Interviewer: The target is a jacalin-type lectin domain-containing protein from the mushroom Psilocybe cubensis, possibly just one domain of it.

Target sequence: MSSNLTESDSTTVASPPDDDKGTVSFPYKGGSGGNPFDDFHPTRKVITQIRVRAAKNIDAIQVFYDDNTIPTQIHGGTGGDVYDFYLEKGEKIVKIDGRAAKLIDRLQFHTDTGRASPPYGGSGGDNFSWQAPEGYFLRYFTGRSAKMVDGLQGFFQTE

Starting minibinder, 63 residues: MKKYSAEELREKYELYLIIAERRKRRGVPVTVDTMIDFFKSLGFLDATYEELEEQFPKAFEEQ

This is the structural model for those sequences.
């Protein structure tokens, strides 16, 4: 039964082009400000760390990988405090909770071992939850950012 | 001195084109740094503007 989940959770958009096969995403959250970014990578990199700058909102986000390469560009600005969520060996992010409206107000990451980050950010915006199907793990984000993270969309892919 | 073989770079360049086209479709800027960062993201940490421009001059003309 679980094998029949769609590779895209969008209600109005078909699955991404073939370069995203084996991918599940959820509706974009946040506003239309900032500039677009896309951290898609043709290899399915393993995330080892998420760095977030936050105060009352999410000021910036950056993703780190286990392959001795460079992390993503920093998306956002230099406000807020820096927080790092380190994953243990083999540990994957499988769920993201958050809050959003015109900006991303809050993010919290949950792993396949039952661990969770602290919630980062504040209490503004509306709740959202992205729960990946079994066998899918967070790989990258697209979104919009400038001085803050204006919006995000999470993409979860198989191994 | 060249740090990477032309064959290594050419093989990965096809993967770079996937990113470039995807970014164009999504309105995400494609710049010289996009290509440099992509090669570094594959472990080509010493990739330089000059080396990539020599191998893929057309990509740099579209910036």
């Amino acid at each position: 039964m679980s094998s029949n989940l769609t590779e895209s959770d969008s209600t109005t958009v078909a699955s991404p082009p073939d370069d995203d096969k084996g991918t599940v995403s959820f509706p974009y959250k946040g506003g239309s400000g900032g500039n677009p970014f896309d951290d898609f990578h043709p290899t399915r990199k393993v995330i080892t760390q998420i760095r977030v700058r936050a105060a009352k909102n999410i000021d910036a986000i950056q993703v780190f990988y286990d392959d001795n390469t460079i992390p993503t560009q920093i998306h956002g600005g230099t406000g807020g405090d820096v927080y790092d969520f380190y994953l243990e060996k083999g540990e994957k992010i499988v769920k993201i909770d958050g809050r959003a409206a015109k900006l991303i107000d809050r993010l919290q990451f949950h792993t396949d071992t039952g661990r969770a980050s602290p919630p980062y950010g504040g209490s503004g915006g509306d709740n959202f939850s992205w729960q990946a199907p079994e066998g899918y793990f967070l790989r990258y984000f697209t979104g919009r950012s400038a001085k803050m993270v204006d919006g995000l969309q999470g993409f979860f892919q198989t191994e | 001195m060249k740090k990477y073989s032309a064959e290594e770079l050419r093989e990965k360049y096809e993967l770079y084109l996937i990113i470039a086209e995807r970014r164009k479709r999504r309105g995400v800027p494609v710049t010289v740094d996009t290509m440099i960062d992509f090669f570094k993201s594959l472990g080509f940490l010493d990739a330089t503007y000059e080396e990539l421009e020599e191998q893929f001059p057309k990509a740099f003309e579209e910036q």

Where is the binding site?

Designer: It centres on target residues Pro36 to Lys45, which run from a strand into a loop. Nearby are the target's loop residues Asp67 to Ile70 and Gln73, and strand residues including Tyr140 and Thr142. The binder meets them mainly with its first two helices and the loops that follow. Every structure and binding effect here is computed, and none is measured.

Interviewer: Mutations always refer to the binder. What happens with Ile18→Phe, Ile19→Gln and Phe38→Arg?

Designer: The predicted effect is strongly negative. In the starting design, Ile18 in helix 1 grazes target Phe40, Ile19 rests on target Pro42, and Phe38 in helix 2 lies against target His41 and Pro42. The variant has no reliable pose. Polar groups plausibly suit those rings poorly, though no mutation is isolated.

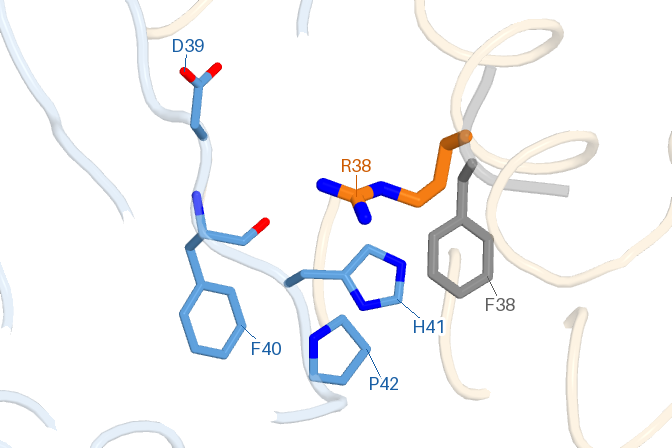
Phe38→Arg, overlaid on the earlier pose near target Phe40, His41 and Pro42, with the old side chain gray, the new one orange and target residues blue. Dashes in these pictures mark polar contacts in a single prediction; only those that persist from model to model count as bonds in the text.

Interviewer: And Ile18→Phe with Phe38→Lys?

Designer: Again a large predicted loss, with no dependable placement, although Ile19 is intact. Lysine lacks the flat face that Phe38 offers target His41 and Pro42. Both variants also carry Phe18, however, so its bulk could be responsible.

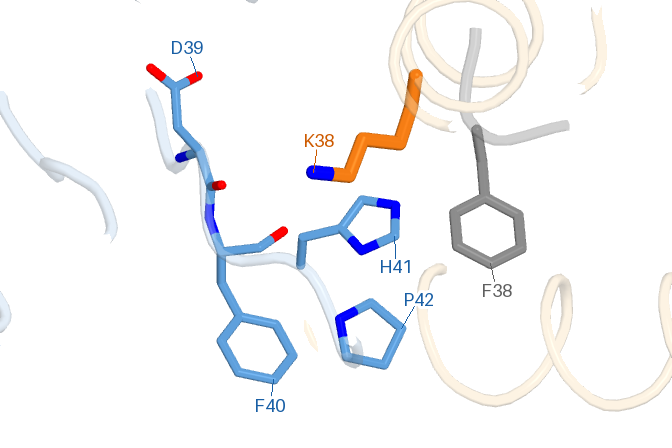
Phe38→Lys, overlaid on the earlier pose near target His41 and Pro42.

Interviewer: What about Arg23→Leu and Gly43→Ser?

Designer: Predicted binding is far weaker, and the pose is uncertain. Arg23 in helix 1 donates a hydrogen bond to the backbone of target Asp38, which a leucine side chain cannot do. Gly43 only brushes target Thr69, but serine might strain the binder's loop.

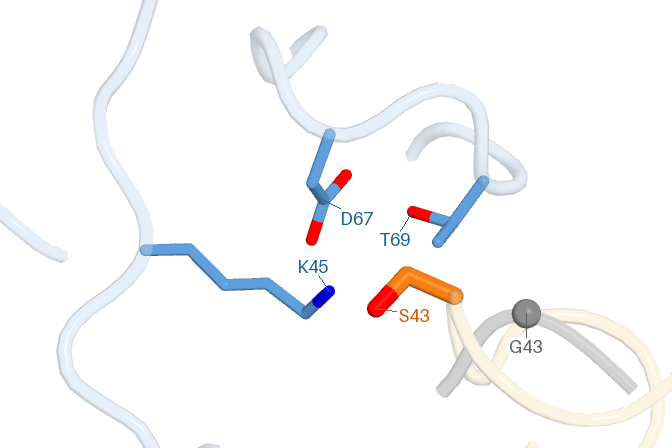
Gly43→Ser, overlaid on the earlier pose near target Lys45, Asp67 and Thr69.

Interviewer: How do Leu15→Gln, Arg25→Phe and Leu45→Val fare?

Designer: The variant underperforms in silico. In helix 1, Gln15 hardly reaches target Pro42, where leucine packs, and Phe25 drops arginine's contact with target Pro17. The shorter Val45 in the loop loses target Thr69. Binder Ile19 picks up target Phe40, but Arg23 loses its hydrogen bond. Thinner packing overall may explain the result.

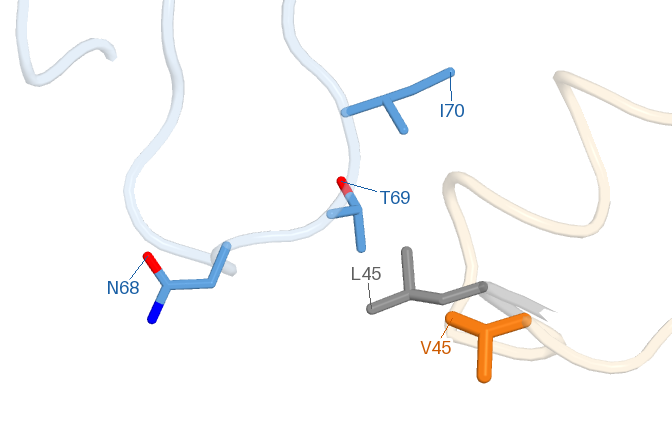
Leu45→Val near target Asn68, Thr69 and Ile70.

Interviewer: Take Arg22→Gln, Ser41→Thr and Leu45→Val.

Designer: That is predicted to bind much more weakly, with no settled pose. Arg22 in helix 1 lies against target Asp38 and Phe40, with a salt bridge to Asp38 and a hydrogen bond to target Tyr140. Ser41 in helix 2 hydrogen-bonds to target His41 and, through its backbone, to target Lys45. Glutamine removes the charge, threonine adds a branch, and valine shortens the reach toward target Thr69. Any could contribute.

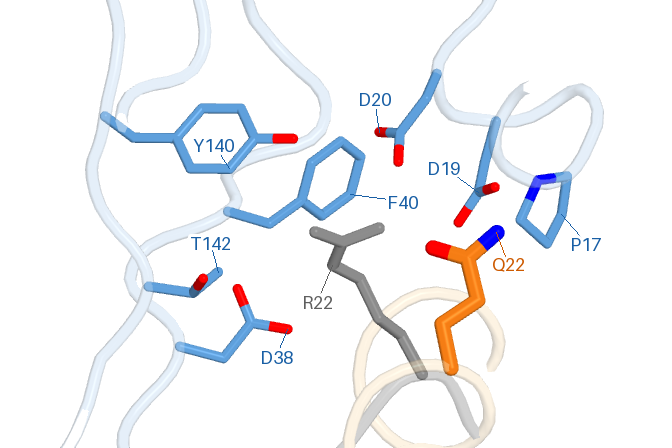
Arg22→Gln, overlaid on the earlier pose near target Asp38, Phe40 and Tyr140.

Interviewer: What comes of Arg26→Lys, Gly27→Val and Leu42→His?

Designer: A steep predicted loss, and no convincing complex. Arg26 in helix 1 forms a salt bridge with target Asp38, Gly27 in the loop skims target Pro36, and Leu42 in helix 2 packs against target His41. Lysine keeps the charge, so the cause may be its different geometry, valine's stiffness or histidine's polarity.

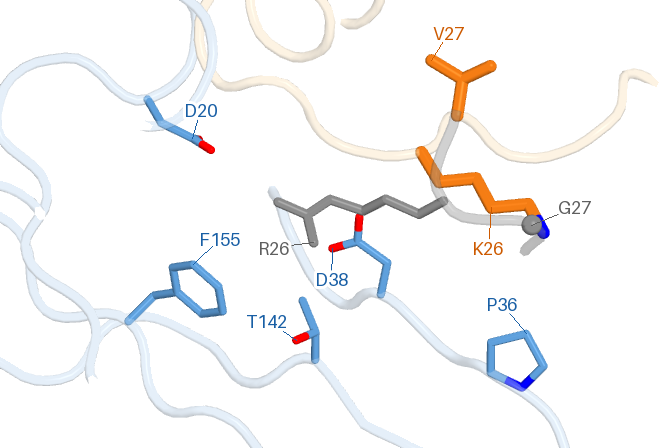
Arg26→Lys and Gly27→Val, overlaid on the earlier pose near target Pro36, Asp38 and Thr142.

Interviewer: And Leu15→Phe, Arg23→Gln and Arg26→Glu?

Designer: Predicted binding is much weaker, with no clear placement. Both arginines engage target Asp38, and replacing them with an amide and an acid probably turns attraction into repulsion. The larger ring beside target Pro42 can't be judged separately.

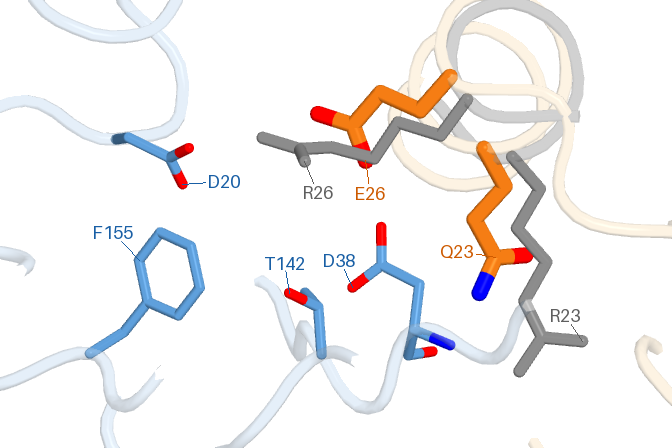
Arg26→Glu and Arg23→Gln, overlaid on the earlier pose near target Asp20, Asp38 and Thr142.

Interviewer: How about Arg23→Glu with Leu42→Ser?

Designer: It underperforms badly in silico and finds no reliable pose. Glutamate cannot supply arginine's hydrogen bond and brings like charge toward target Asp38. Serine, meanwhile, has little of the surface that leucine lays against target His41.

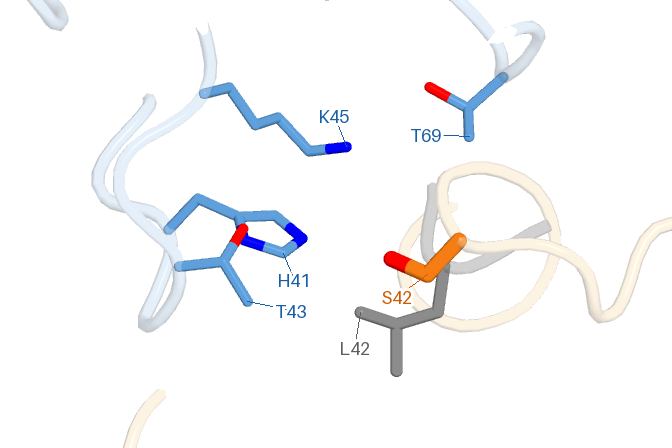
Leu42→Ser, overlaid on the earlier pose near target His41, Thr43 and Lys45.

Interviewer: What do Leu15→Trp, Lys40→Trp and Ser41→Phe do?

Designer: Their predicted effect is sharply negative, and the placement is doubtful. Large rings replace the leucine on target Pro42, the helix 2 lysine on target Ile70, and the serine bonded to target His41. Crowding is a reasonable guess, along with the missing hydroxyl.

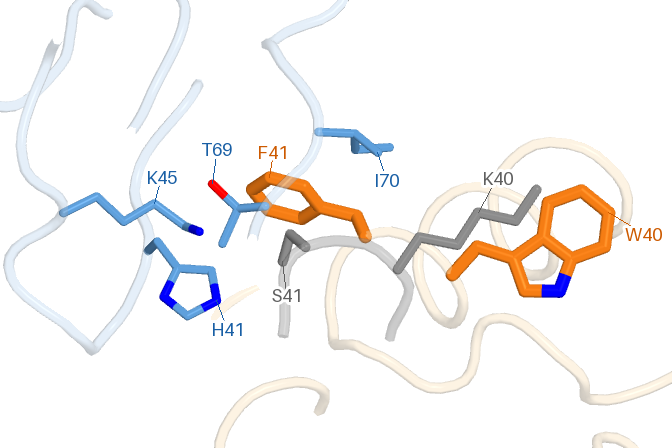
Ser41→Phe and Lys40→Trp near target His41, Lys45, Thr69 and Ile70.

Interviewer: And Ile19→Met with Met35→Ile?

Designer: This gives a predicted gain and becomes the working design. Met19 packs on target Phe40, whereas isoleucine sits on target Pro42. Binder Arg22 adds packing against target Tyr140, while Leu45 lets go of target Thr69. Flexible methionine often fits well against aromatic rings, which may help here. Position 35 in helix 2 has no lasting target contact with either residue, but could influence the fold, so the credit stays shared.

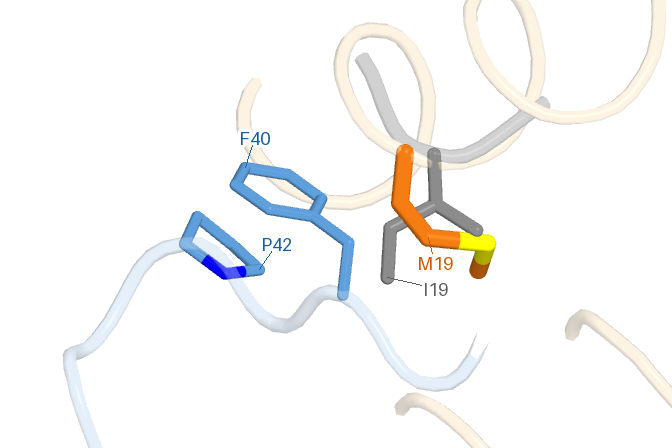
Ile19→Met near target Phe40 and Pro42.

Interviewer: From there, what about Lys40→Tyr and Ser41→Asn?

Designer: The variant is predicted to bind far more weakly. Tyr40 still rests on target Ile70. Asn41 packs on target Thr69 and Ile70 and bonds to the latter's backbone, but gives up serine's bonds to target His41 and Lys45. Binder Arg23 also loses its hydrogen bond. The new contacts seem a poor exchange for the old.

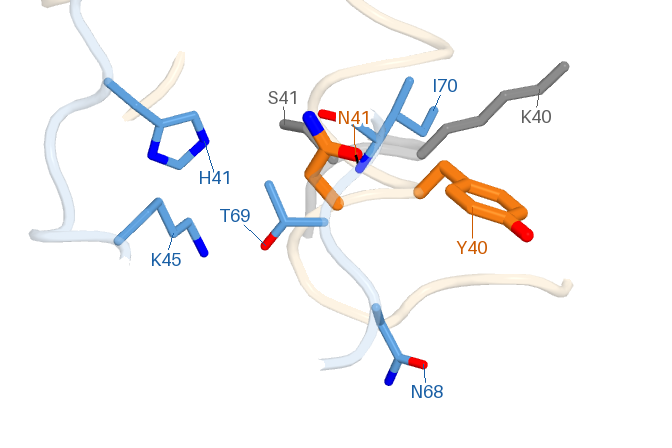
Ser41→Asn and Lys40→Tyr near target His41, Lys45, Thr69 and Ile70.

Interviewer: How do Arg22→His, Arg25→Glu and Gln55→Glu compare?

Designer: They outperform the working design in silico and are all carried forward. His22 hydrogen-bonds to target Asp38 and packs on target Phe40, without arginine's salt bridge or its contacts with target Tyr140. Binder Arg23 and Val28 now pack on Asp38, and Leu45 regains target Thr69. Position 25 and position 55, in helix 3, have no steady target contact just before or after the change. The compact histidine may let its neighbours settle closer, but the glutamates could matter too.

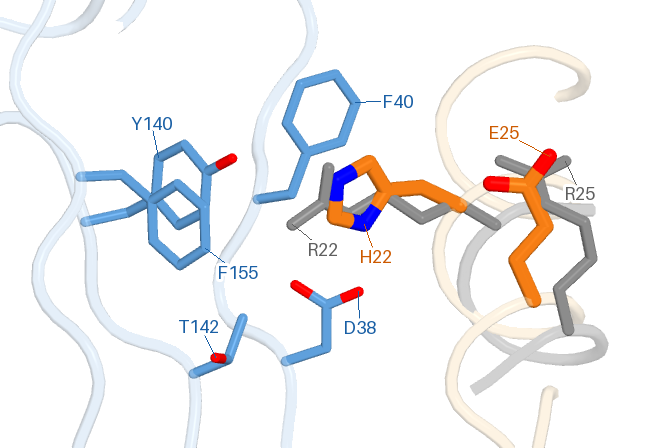
Arg22→His and Arg25→Glu near target Asp38, Phe40 and Tyr140.

Interviewer: What happens with Glu14→Asn, Arg23→Leu and Asp37→Asn?

Designer: There is a large predicted loss, with no trustworthy pose. Glu14 in helix 1 makes no regular target contact, and Asp37 in helix 2 packs on target Ile70. Arg23 both packs against and hydrogen-bonds to target Asp38, and leucine cannot reproduce that bond.

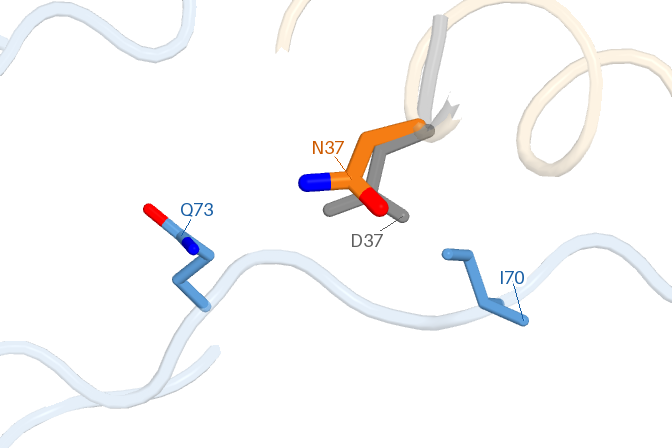
Asp37→Asn near target Ile70 and Gln73.

Interviewer: And just Glu14→Asn and Asp37→Asn?

Designer: Predicted binding is about unchanged, and the working design stays. Asn14 still makes no steady contact, and Asn37 only grazes target Ile70 and Gln73, so aspartate's packing appears dispensable. The previous variant differs only by Arg23→Leu, which ties its large predicted loss to that mutation.

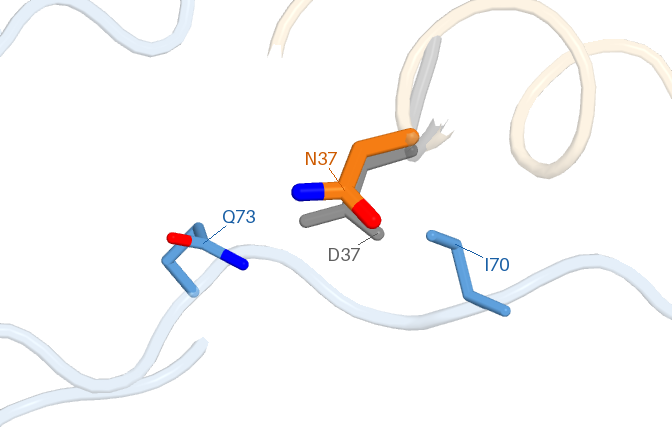
Asp37→Asn near target Ile70 and Gln73, with the old binder overlaid on the new pose.

Interviewer: What about Arg23→Lys with Leu45→Phe?

Designer: The predicted effect is strongly negative. Yet Lys23 keeps the packing and the hydrogen bond at target Asp38, and Phe45 still lies on target Thr69. The contacts don't explain this result, and neither mutation is isolated.

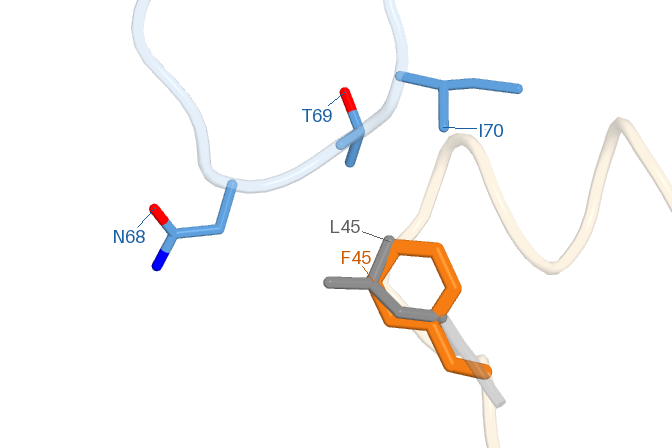
Leu45→Phe near target Asn68, Thr69 and Ile70.

Interviewer: And Val28→Pro, Phe38→Met and Lys40→Phe?

Designer: Predicted binding is far weaker, with no firm placement. Val28 in the loop covers target Pro36, Phe37 and Asp38, and proline could reshape that loop. Methionine removes the ring against target His41 and Pro42, while phenylalanine puts a rigid group beside target Ile70. Their shares can't be separated.

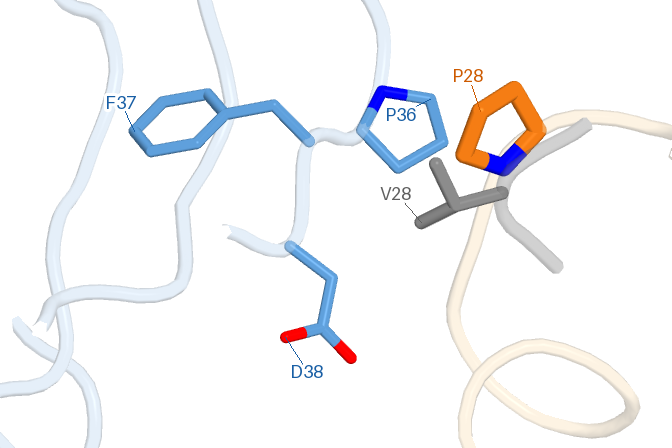
Val28→Pro near target Pro36, Phe37 and Asp38.

Interviewer: Which design comes out best overall?

Designer: The one carrying Ile19→Met, Arg22→His, Arg25→Glu, Met35→Ile and Gln55→Glu. It is predicted to bind more tightly than the start, and its interface is modelled with confidence.

Final sequence: MKKYSAEELREKYELYLIMAEHRKERGVPVTVDTIIDFFKSLGFLDATYEELEEEFPKAFEEQ

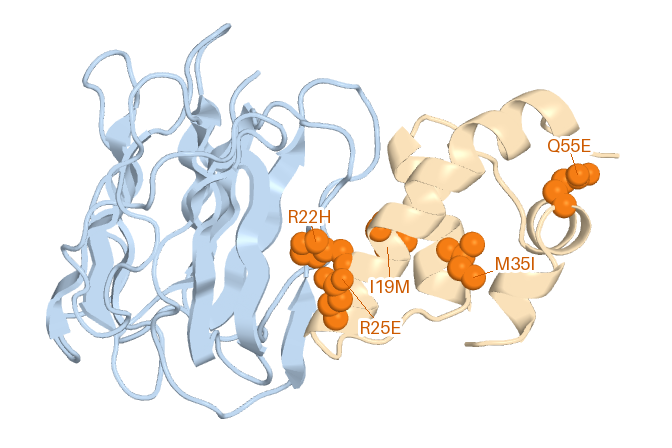
The whole final complex, with the target pale blue, the binder pale orange and the side chains that differ from the start as orange spheres.

Interviewer: So what does this target want from a binder?

Designer: The predictions favor hydrogen-bond donors around target Asp38, supplied by binder His22, Arg23 and Arg26, the last forming a salt bridge. Arg23 has the most direct support, while position 22 need not be arginine.

Around these, they favor nonpolar packing: binder Val28 on target Pro36 and Phe37, Leu15 on target Pro42, Phe38 on target His41 and Pro42, and Leu45 on target Thr69. Target Phe40 is met by binder Ile18 and His22. Met19 belongs to a favored pair, though its Phe40 contact is not steady in the final complex. Binder position 41 seems to suit a small serine bonding to target His41 and Lys45, with Lys40 lying along target Ile70.

The predictions argue against replacing Arg23, placing acids beside target Asp38, making the nonpolar contacts polar, or enlarging binder positions 40 and 41. Most of that evidence comes from combined mutations, so it is firmer as a pattern than for any single position.